# Reshaping a minibinder against a DUF4019 domain-containing protein

The starting design is a 93-residue minibinder that lays its first helix across the β-sheet of its target, a DUF4019 domain-containing protein. Its second helix rests against a proline-rich target loop, and its second strand reaches the far side of the sheet.

Target sequence: MTKFSEAVSNSEDWLKITDHESSSESWLAASPYFQTQISCRDWEKQFSQARGPLGAVLSRTVDDAQGYTPPSDIPSGEYVIVTFVTNFENKPGVIESVTNQKQPDGRWAVVGYFIK

Starting binder: PSLEVQVKVGGETYTFIQASEKIDPQPIFILVLQLIQFVRQTDENDEVEFFFFFKNGDDTESRLASVAINDDDEEEWLLSLLRALLSFIEKRQ

Predicted structure:
């Protein structure tokens, strides 16, 4: 029962797509904004380089979900960053961060992904 | 033109690049969100430095910003970083 449960669910659903190593499906499932910022081919390359060495996901736990609203001089929108602690086969304790933006139809869509 | 942000932590450098025909506020806001997440995941004992580089042809300008992590108010820290970055870009665009 988190404040941002819909954004958390969207992040979890999107990460399940990435877990199957189907980079093209994860790109297609992301927001139109995400797709304008990176081509499917470049996304596949960058994602494979980041996730490939880590191996399979053993466990993933939501660490935090936090909302952000841009100042008025930036196009309006609602953003939620969902952070996970993920244990991969080859590296435990990896932080995954999924940035979600609320779409005009009220659904959340991925606009960014970061893994450290 | 492009905006390059280098984040230096403990001797390592991480680079974020936003390139487009014109650098708009929305991509900059999303970039700042990524920087916040990067800093959150940084050891609190490590110093974090941001270097901003705006590239328009051969014109490169750097701005050193040492941003202290404000444990009391992350939102205020985010806004300060965003304002600094937008001001930097506005003066050069």
């Amino acid at each position: 029962m988190t404040k941002f449960s819909e954004a958390v669910s969207n992040s979890e659903d999107w990460l399940k797509i990435t877990d199957h190593e189907s980079s093209s499906e994860s790109w297609l499932a992301a927001s139109p904004y995400f797709q304008t910022q990176i081509s499917c081919r470049d996304w596949e390359k960058q994602f494979s380089q980041a996730r490939g060495p880590l191996g399979a996901v053993l466990s993933r736990t939501v660490d935090d979900a936090q909302g952000y609203t841009p100042p008025s001089d930036i196009p309006s929108g609602e953003y939620v960053i969902v952070t996970f602690v993920t244990n991969f086969e080859n590296k435990p304790g990896v932080i995954e961060s999924v940035t979600n933006q609320k779409q005009p139809d009220g659904r959340w869509a991925v606009v960014g992904y970061f893994i450290k | 033109p492009s905006l390059e942000v280098q984040v230096k932590v403990g001797g390592e450098t991480y680079t974020f690049i936003q390139a487009s025909e014109k650098i708009d506020p929305q991509p900059i806001f999303i970039l700042v969100l990524q920087l916040i997440q990067f800093v959150r995941q940084t050891d609190e004992n490590d110093e974090v430095e941001f270097f901003f580089f705006f590239k328009n042809g051969d014109d490169t300008e750097s701005r050193l910003a040492s941003v202290a992590i404000n444990d009391d108010d992350e939102e205020e820290w985010l806004l300060s970083l965003l304002r600094a970055l937008l001001s930097f870009i506005e003066k050069r665009q």

All structures and outcomes here are computed, and none has been tested by experiment. Each step swaps binder residues in the current lead, the best design so far.

## Step 1: R40->W + Q41->H

Binder R40 forms a salt bridge with target D64 and hydrogen-bonds to Q66 and Y68, while binder Q41 touches target I95 and K116. Do these swaps improve the fit?

No, predicted binding is about the same, and the starting design stays. W40 makes no lasting contact, while H41 lies against target T83 and I95 and keeps a backbone hydrogen bond to K116. Either the arginine is dispensable or histidine offsets its loss.

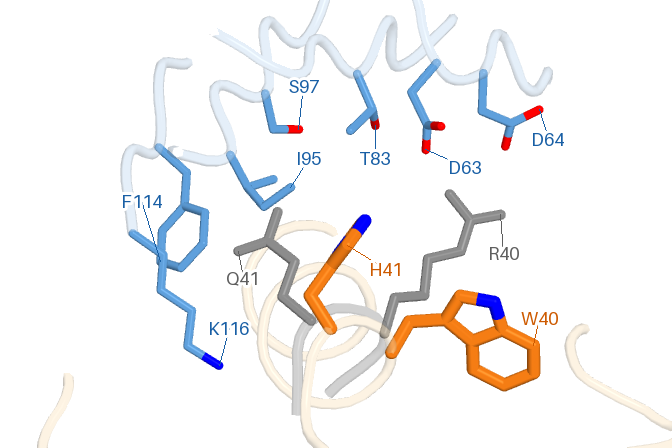
R40->W + Q41->H, with old side chains in gray, new ones in orange and target residues, including D64, T83, I95 and K116, in blue. Dashes in these pictures mark polar contacts in a single prediction; the text goes by what most predictions agree on, which may be fewer bonds.

## Step 2: F29->Y + L33->T

Binder F29 nestles among target P70, P71, I74 and Y79, and binder L33 covers target Y68, Y79 and I81. Does this pair raise, lower or preserve binding?

It lowers predicted binding sharply, leaving no reliable placement for the binder. Both swaps bring hydroxyl groups to a largely nonpolar surface, where burying them is probably costly.

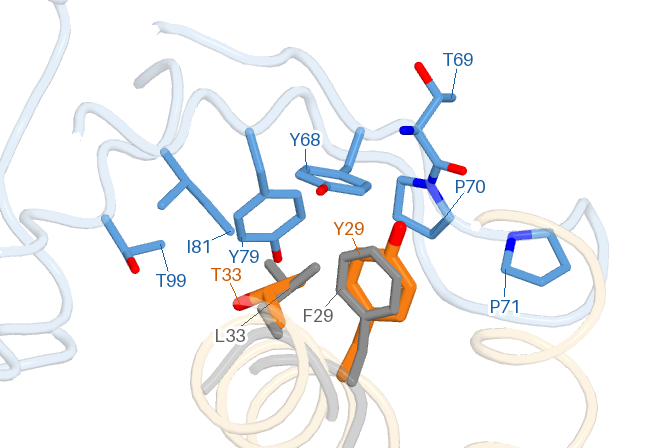
F29->Y + L33->T beside target Y68, P70, P71, Y79 and I81.

## Step 3: L33->Q + Q41->G

Binder L33 sits on target Y68, Y79 and I81, and binder Q41 on target I95 and K116. Is this variant stronger or weaker than the current lead?

It is predicted to be much weaker, and its docking is uncertain. Glutamine may be too polar for this patch, while glycine removes a side chain and could loosen the helix.

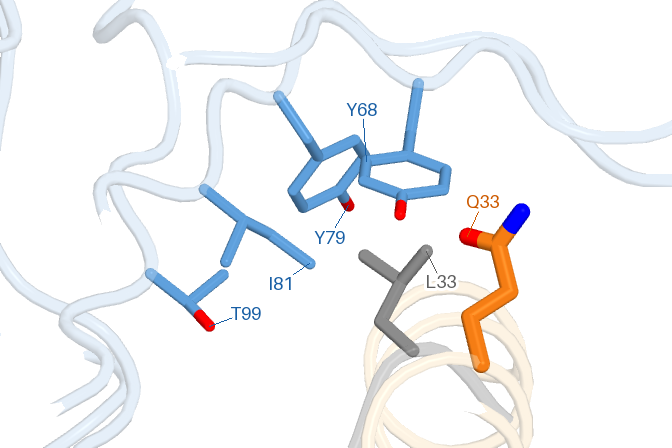
L33->Q beside target Y68, Y79, I81 and T99.

## Step 4: R40->L + L86->I

Binder R40 bonds with target D64, Q66 and Y68, and binder L86, on the second helix, touches target I74. Do the swaps improve complementarity?

No, predicted binding worsens, with no dependable structure to explain why. Leucine cannot make arginine's polar bonds, but step 1 loses those without net harm, so leucine's shape or the branching of I86 may matter.

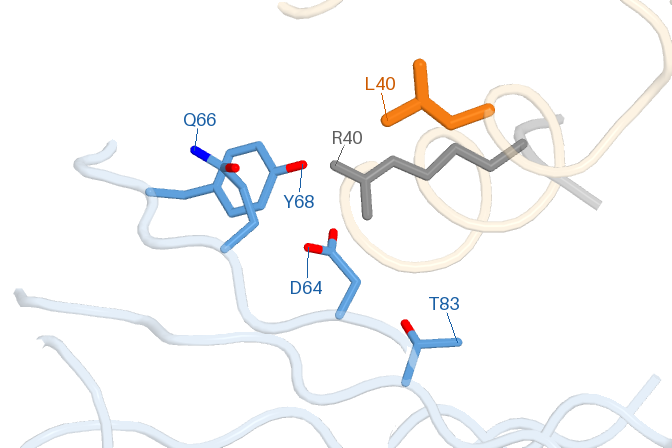
R40->L near target D64, Q66, Y68 and T83.

## Step 5: F29->Q + L82->S + L86->R

Binder F29, L82 and L86 all meet I74 in the target loop, and the first two also touch P71. Does binding rise, fall or hold?

It falls steeply in the prediction, and the binder finds no clear position. These polar replacements probably dismantle the greasy surface that receives the loop.

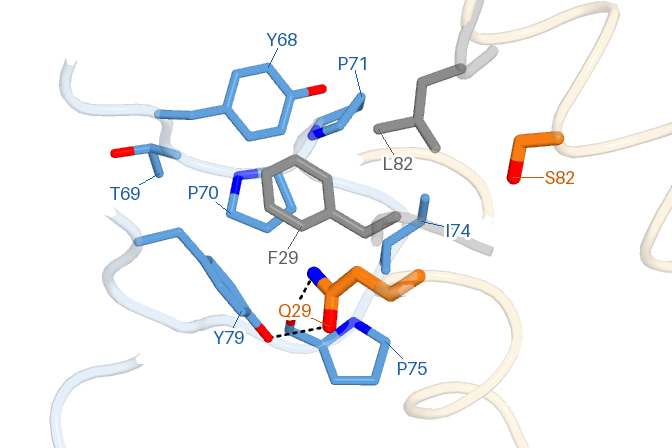
F29->Q + L82->S around target P70, P71, I74 and Y79.

## Step 6: Y14->E + L33->I

Binder Y14, on the second strand, has no stable partner, while binder L33 contacts target Y68, Y79 and I81. Is the result a stronger binder or a weaker one?

A stronger one, by prediction, and it becomes the current lead. I33 keeps target Y68 and I81, and E14 grazes target F114 and K116. Binder Q26 gains target P75, though some other contacts lapse. Glutamate may benefit from the lysine's charge while isoleucine preserves nonpolar packing, but neither swap is tested alone.

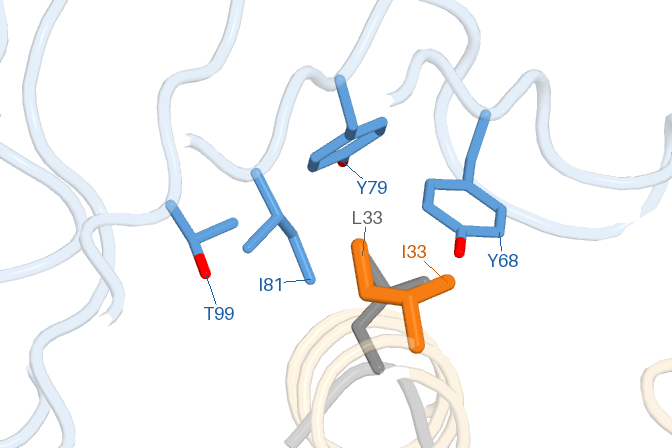
L33->I against target Y68, Y79 and I81.

## Step 7: P27->L + I36->Y + F38->Y

Along the binder's first helix, P27 rests on target Y33, I36 brushes target Y68, and F38 touches target K116. Do these swaps make a better interface?

Yes, predicted binding improves, and all three carry forward. L27 makes a backbone hydrogen bond to target Y33 and leans on target Q37. Y36 settles against target Y68, while Y38 has no steady partner. Binder S20 and D24 gain hydrogen bonds to target Q37 and Y33, respectively. Replacing proline frees a backbone NH, which may help alongside the larger ring at 36.

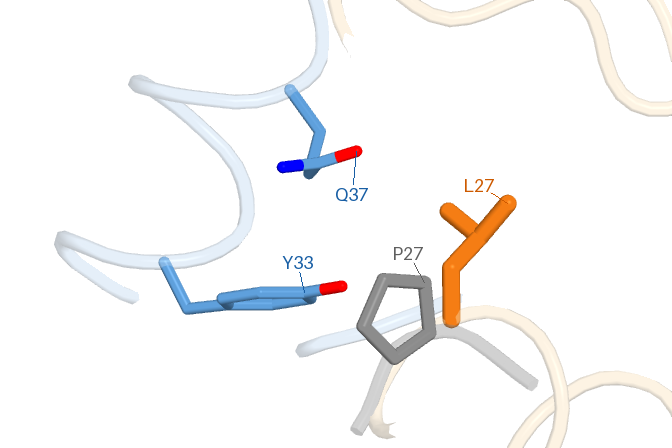
P27->L beside target Y33 and Q37.

## Step 8: S20->I + Q37->S

Binder S20 hydrogen-bonds to target Q37, while the binder's own Q37 lies on target Y68 and I81. Is binding raised, lowered or preserved?

Predicted binding is roughly preserved, so the lead stands. I20 loses its hold on the target, S37 keeps target I81, and binder I33 picks up target Y79. Neither original side chain appears essential.

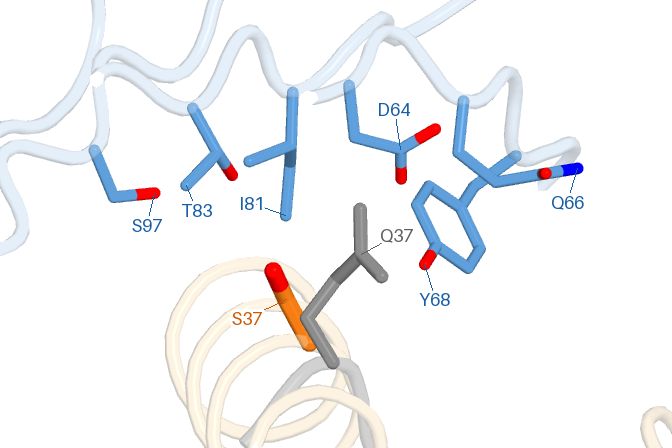
Binder Q37->S near target Y68, I81 and T83.

## Step 9: F16->I + D24->M

Binder F16 lies against target F114 and K116, and binder D24, in a loop, hydrogen-bonds to target Y33. Which describes the variant better, stronger or weaker?

Far weaker, as modelled. Neither new residue holds a contact, and binder Q26 loses target P75 and Q101. The aromatic ring and the polar bond plausibly secure separate edges of the interface, though their shares of the loss are unknown.

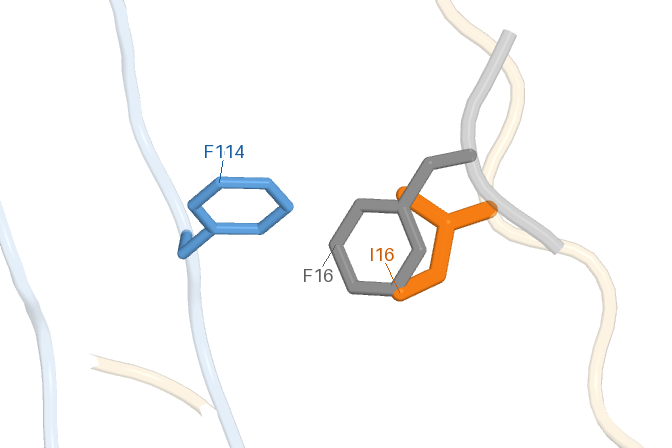
F16->I near target F114, with the old binder laid onto the new pose.

## Step 10: F29->L + R40->K + L82->P

Binder F29 contacts target P70, P71, I74 and Y79. Binder R40 bonds with target D64 and Q66, and binder L82 touches target P71. Does this combination improve the fit?

No, computed binding is far worse. K40 retains the arginine's bonds, but L29 keeps only target P70 and I74, and P82 merely skims target Y68 and I74. Thinner packing around the loop and a proline within the second helix are the likely causes.

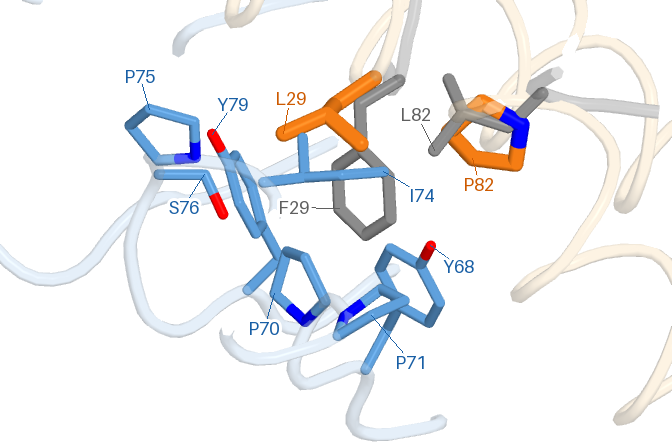
F29->L + L82->P around target P70, P71, I74 and Y79.

## Step 11: F16->L + I33->Y + R40->F

Binder F16 meets target F114 and K116, binder I33 meets target Y68 and I81, and binder R40 bonds with target D64 and Q66. Do the swaps raise, lower or preserve binding?

They greatly lower predicted binding, and no trustworthy arrangement emerges. Tyrosine may be too bulky at binder position 33, and losing the ring at 16 could add to the cost.

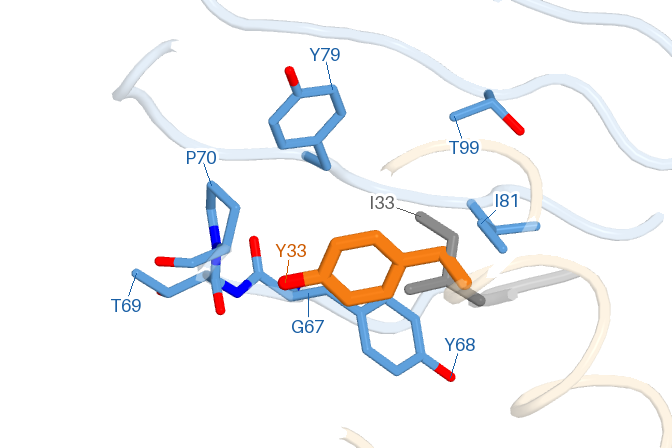
Binder I33->Y near target Y68, Y79 and I81, with the variant laid onto the earlier design's pose.

## Step 12: F29->R + Q37->R + R40->I

Binder F29 sits between the target loop and Y79, binder Q37 touches target Y68 and I81, and binder R40 pairs with target D64. Is this a stronger or weaker binder?

A much weaker one is predicted, with its position unresolved. The new arginines probably bring charge to surfaces better suited to nonpolar side chains.

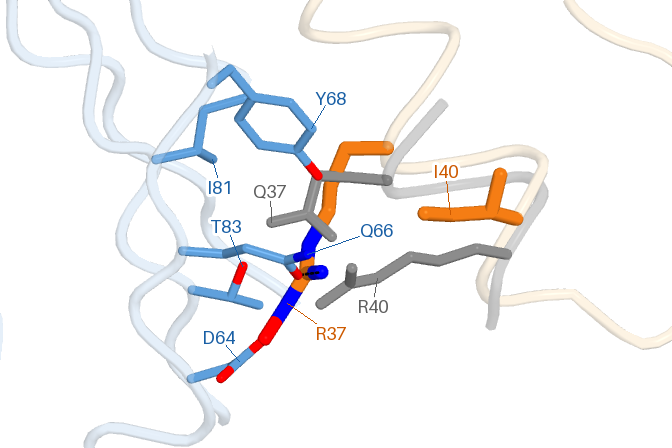
Binder Q37->R + R40->I near target D64, Q66, Y68 and I81.

## Step 13: Q37->A + Q41->R

Binder Q37 rests on target Y68 and I81, while binder Q41 now only just reaches target D63 and T83. Does this pair improve complementarity?

Yes, modelled binding improves, and the variant becomes the current lead. R41 forms a salt bridge with target D63 and lies along T83 and I95. A37 keeps target I81, and binder I33 gains target Y79. The new charge pair is a plausible reason, although helix-friendly alanine may contribute too.

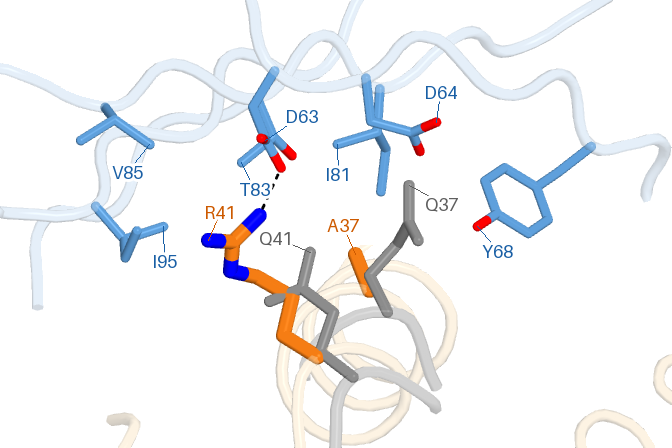
Binder Q37->A + Q41->R beside target D63, I81, T83 and I95.

## Step 14: I30->W + Q34->L

Binder I30 fits against target Y33, Y79 and V111, while binder Q34 hydrogen-bonds to target T99 and touches F114. Does binding rise, fall or hold?

Predicted binding falls a long way. W30 meets target T99 and G112 instead, L34 touches target I81 and F114 without the hydrogen bond, and binder I33 loses target Y79 and I81. The large indole may push the helix out of its seat.

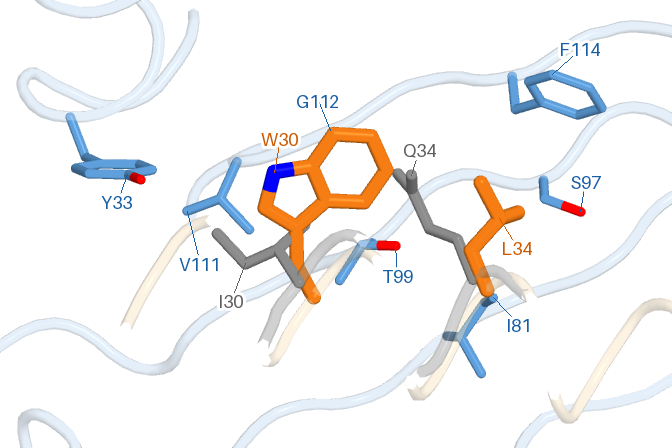
I30->W + Q34->L among target Y33, T99, V111, G112 and F114.

## Step 15: E14->D + Y38->G

In the current lead, binder E14 forms a salt bridge with target K116, and binder Y38 now rests on target F114 and K116. Is the variant stronger or weaker?

Much weaker, according to the prediction. D14 keeps the salt bridge, but G38 hardly reaches the target, and binder T15 and F16 both lose target K116. Glycine probably leaves a gap and softens the helix, while the shorter acid may shift the strand.

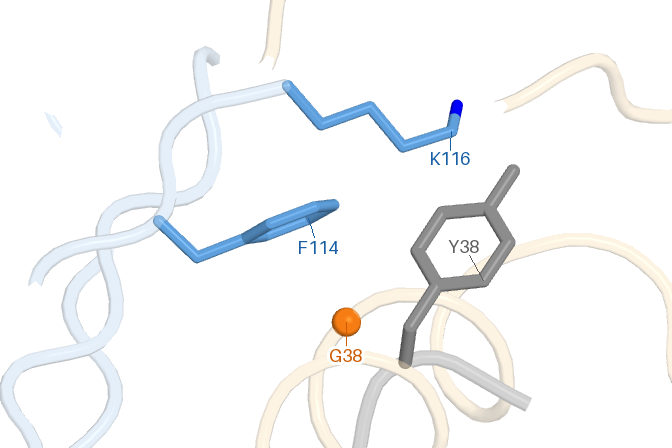
Y38->G beside target F114 and K116.

## Step 16: T13->K + P25->K + E74->Y

Binder T13 has no regular contact, binder P25 grazes target I74, and binder E74 skims target Q66, G67 and Y68. Do these swaps improve the interface?

No, predicted binding worsens. K25 gains a salt bridge with target D73, but K13 and Y74 find no stable partners. Binder Y38 and R40 lose packing against target K116 and Q66, respectively, which may outweigh an exposed charge pair.

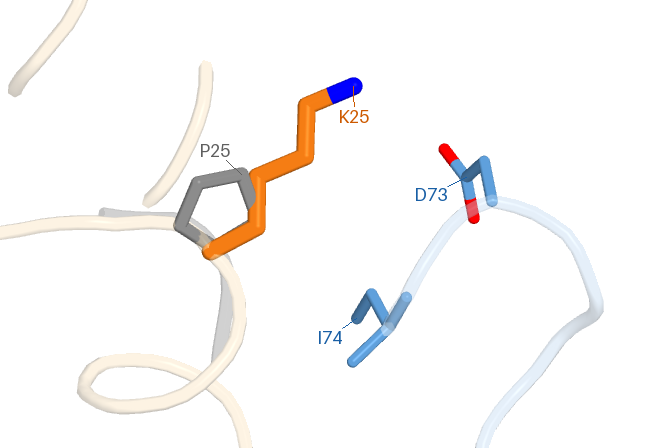
P25->K near target D73 and I74.

## Step 17: F29->W + E74->Y

Binder F29 touches target T69, P70, P71, I74 and Y79, while binder E74 lightly brushes target Q66, G67 and Y68. Is binding raised, lowered or preserved?

It is about preserved in the model, so the lead is unchanged. W29 keeps the phenylalanine's partners and adds target Y68, which binder Y74 also meets. The site seems to accept a larger ring, though the added contacts bring no clear gain.

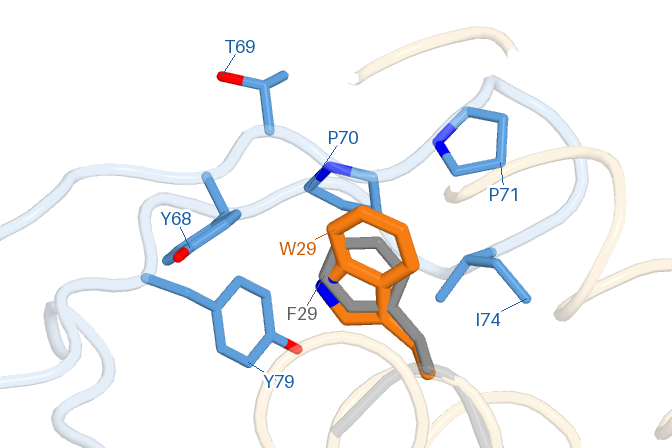
F29->W among target Y68, P70, P71, I74 and Y79.

## The resulting design

The best design comes from step 13 and is predicted to bind far better than the start, with a confidently modelled interface. It carries Y14->E + P27->L + L33->I + I36->Y + Q37->A + F38->Y + Q41->R.

Final binder: PSLEVQVKVGGETETFIQASEKIDPQLIFILVIQLYAYVRRTDENDEVEFFFFFKNGDDTESRLASVAINDDDEEEWLLSLLRALLSFIEKRQ

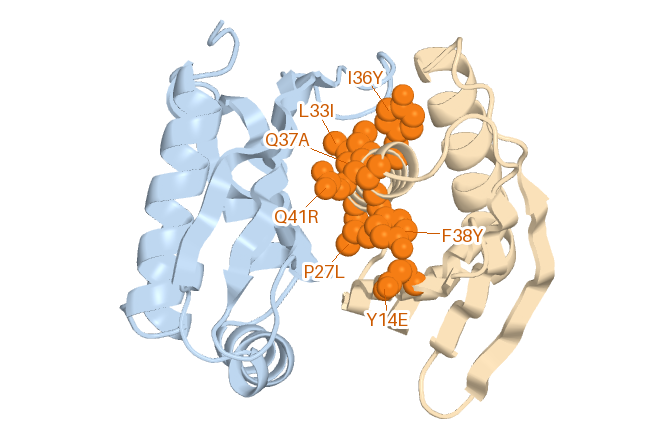
The whole final complex, with the target pale blue, the binder pale orange and side chains that differ from the start as orange spheres.

## What this target wants from a binder

Because the swaps come in groups, preferences at single positions are inferences. The predictions favor a nonpolar core on the binder's first helix: phenylalanine or tryptophan at 29 against the target loop, isoleucine at 30, and isoleucine or leucine at 33 over target Y68, Y79 and I81. A small residue suffices at 37, and binder leucines 78, 79 and 82 extend the packing across target Y68, P71 and I74.

Around that core, they favor arginine at 41 facing target D63, glutamate at 14 facing target K116, and aromatic rings at 16 and 38 beside target F114 and K116. Binder L27 and D24 engage target Y33, binder Q34 bonds to target T99, and binder Y36 covers target Y68. Binder R40 pairs with target D64 but appears replaceable in at least one setting.

The predictions disfavor polar or charged groups at 29 and 33, large rings at 30 and 33, smaller side chains at 16 and 38, and new glycines or prolines within the contacting helices.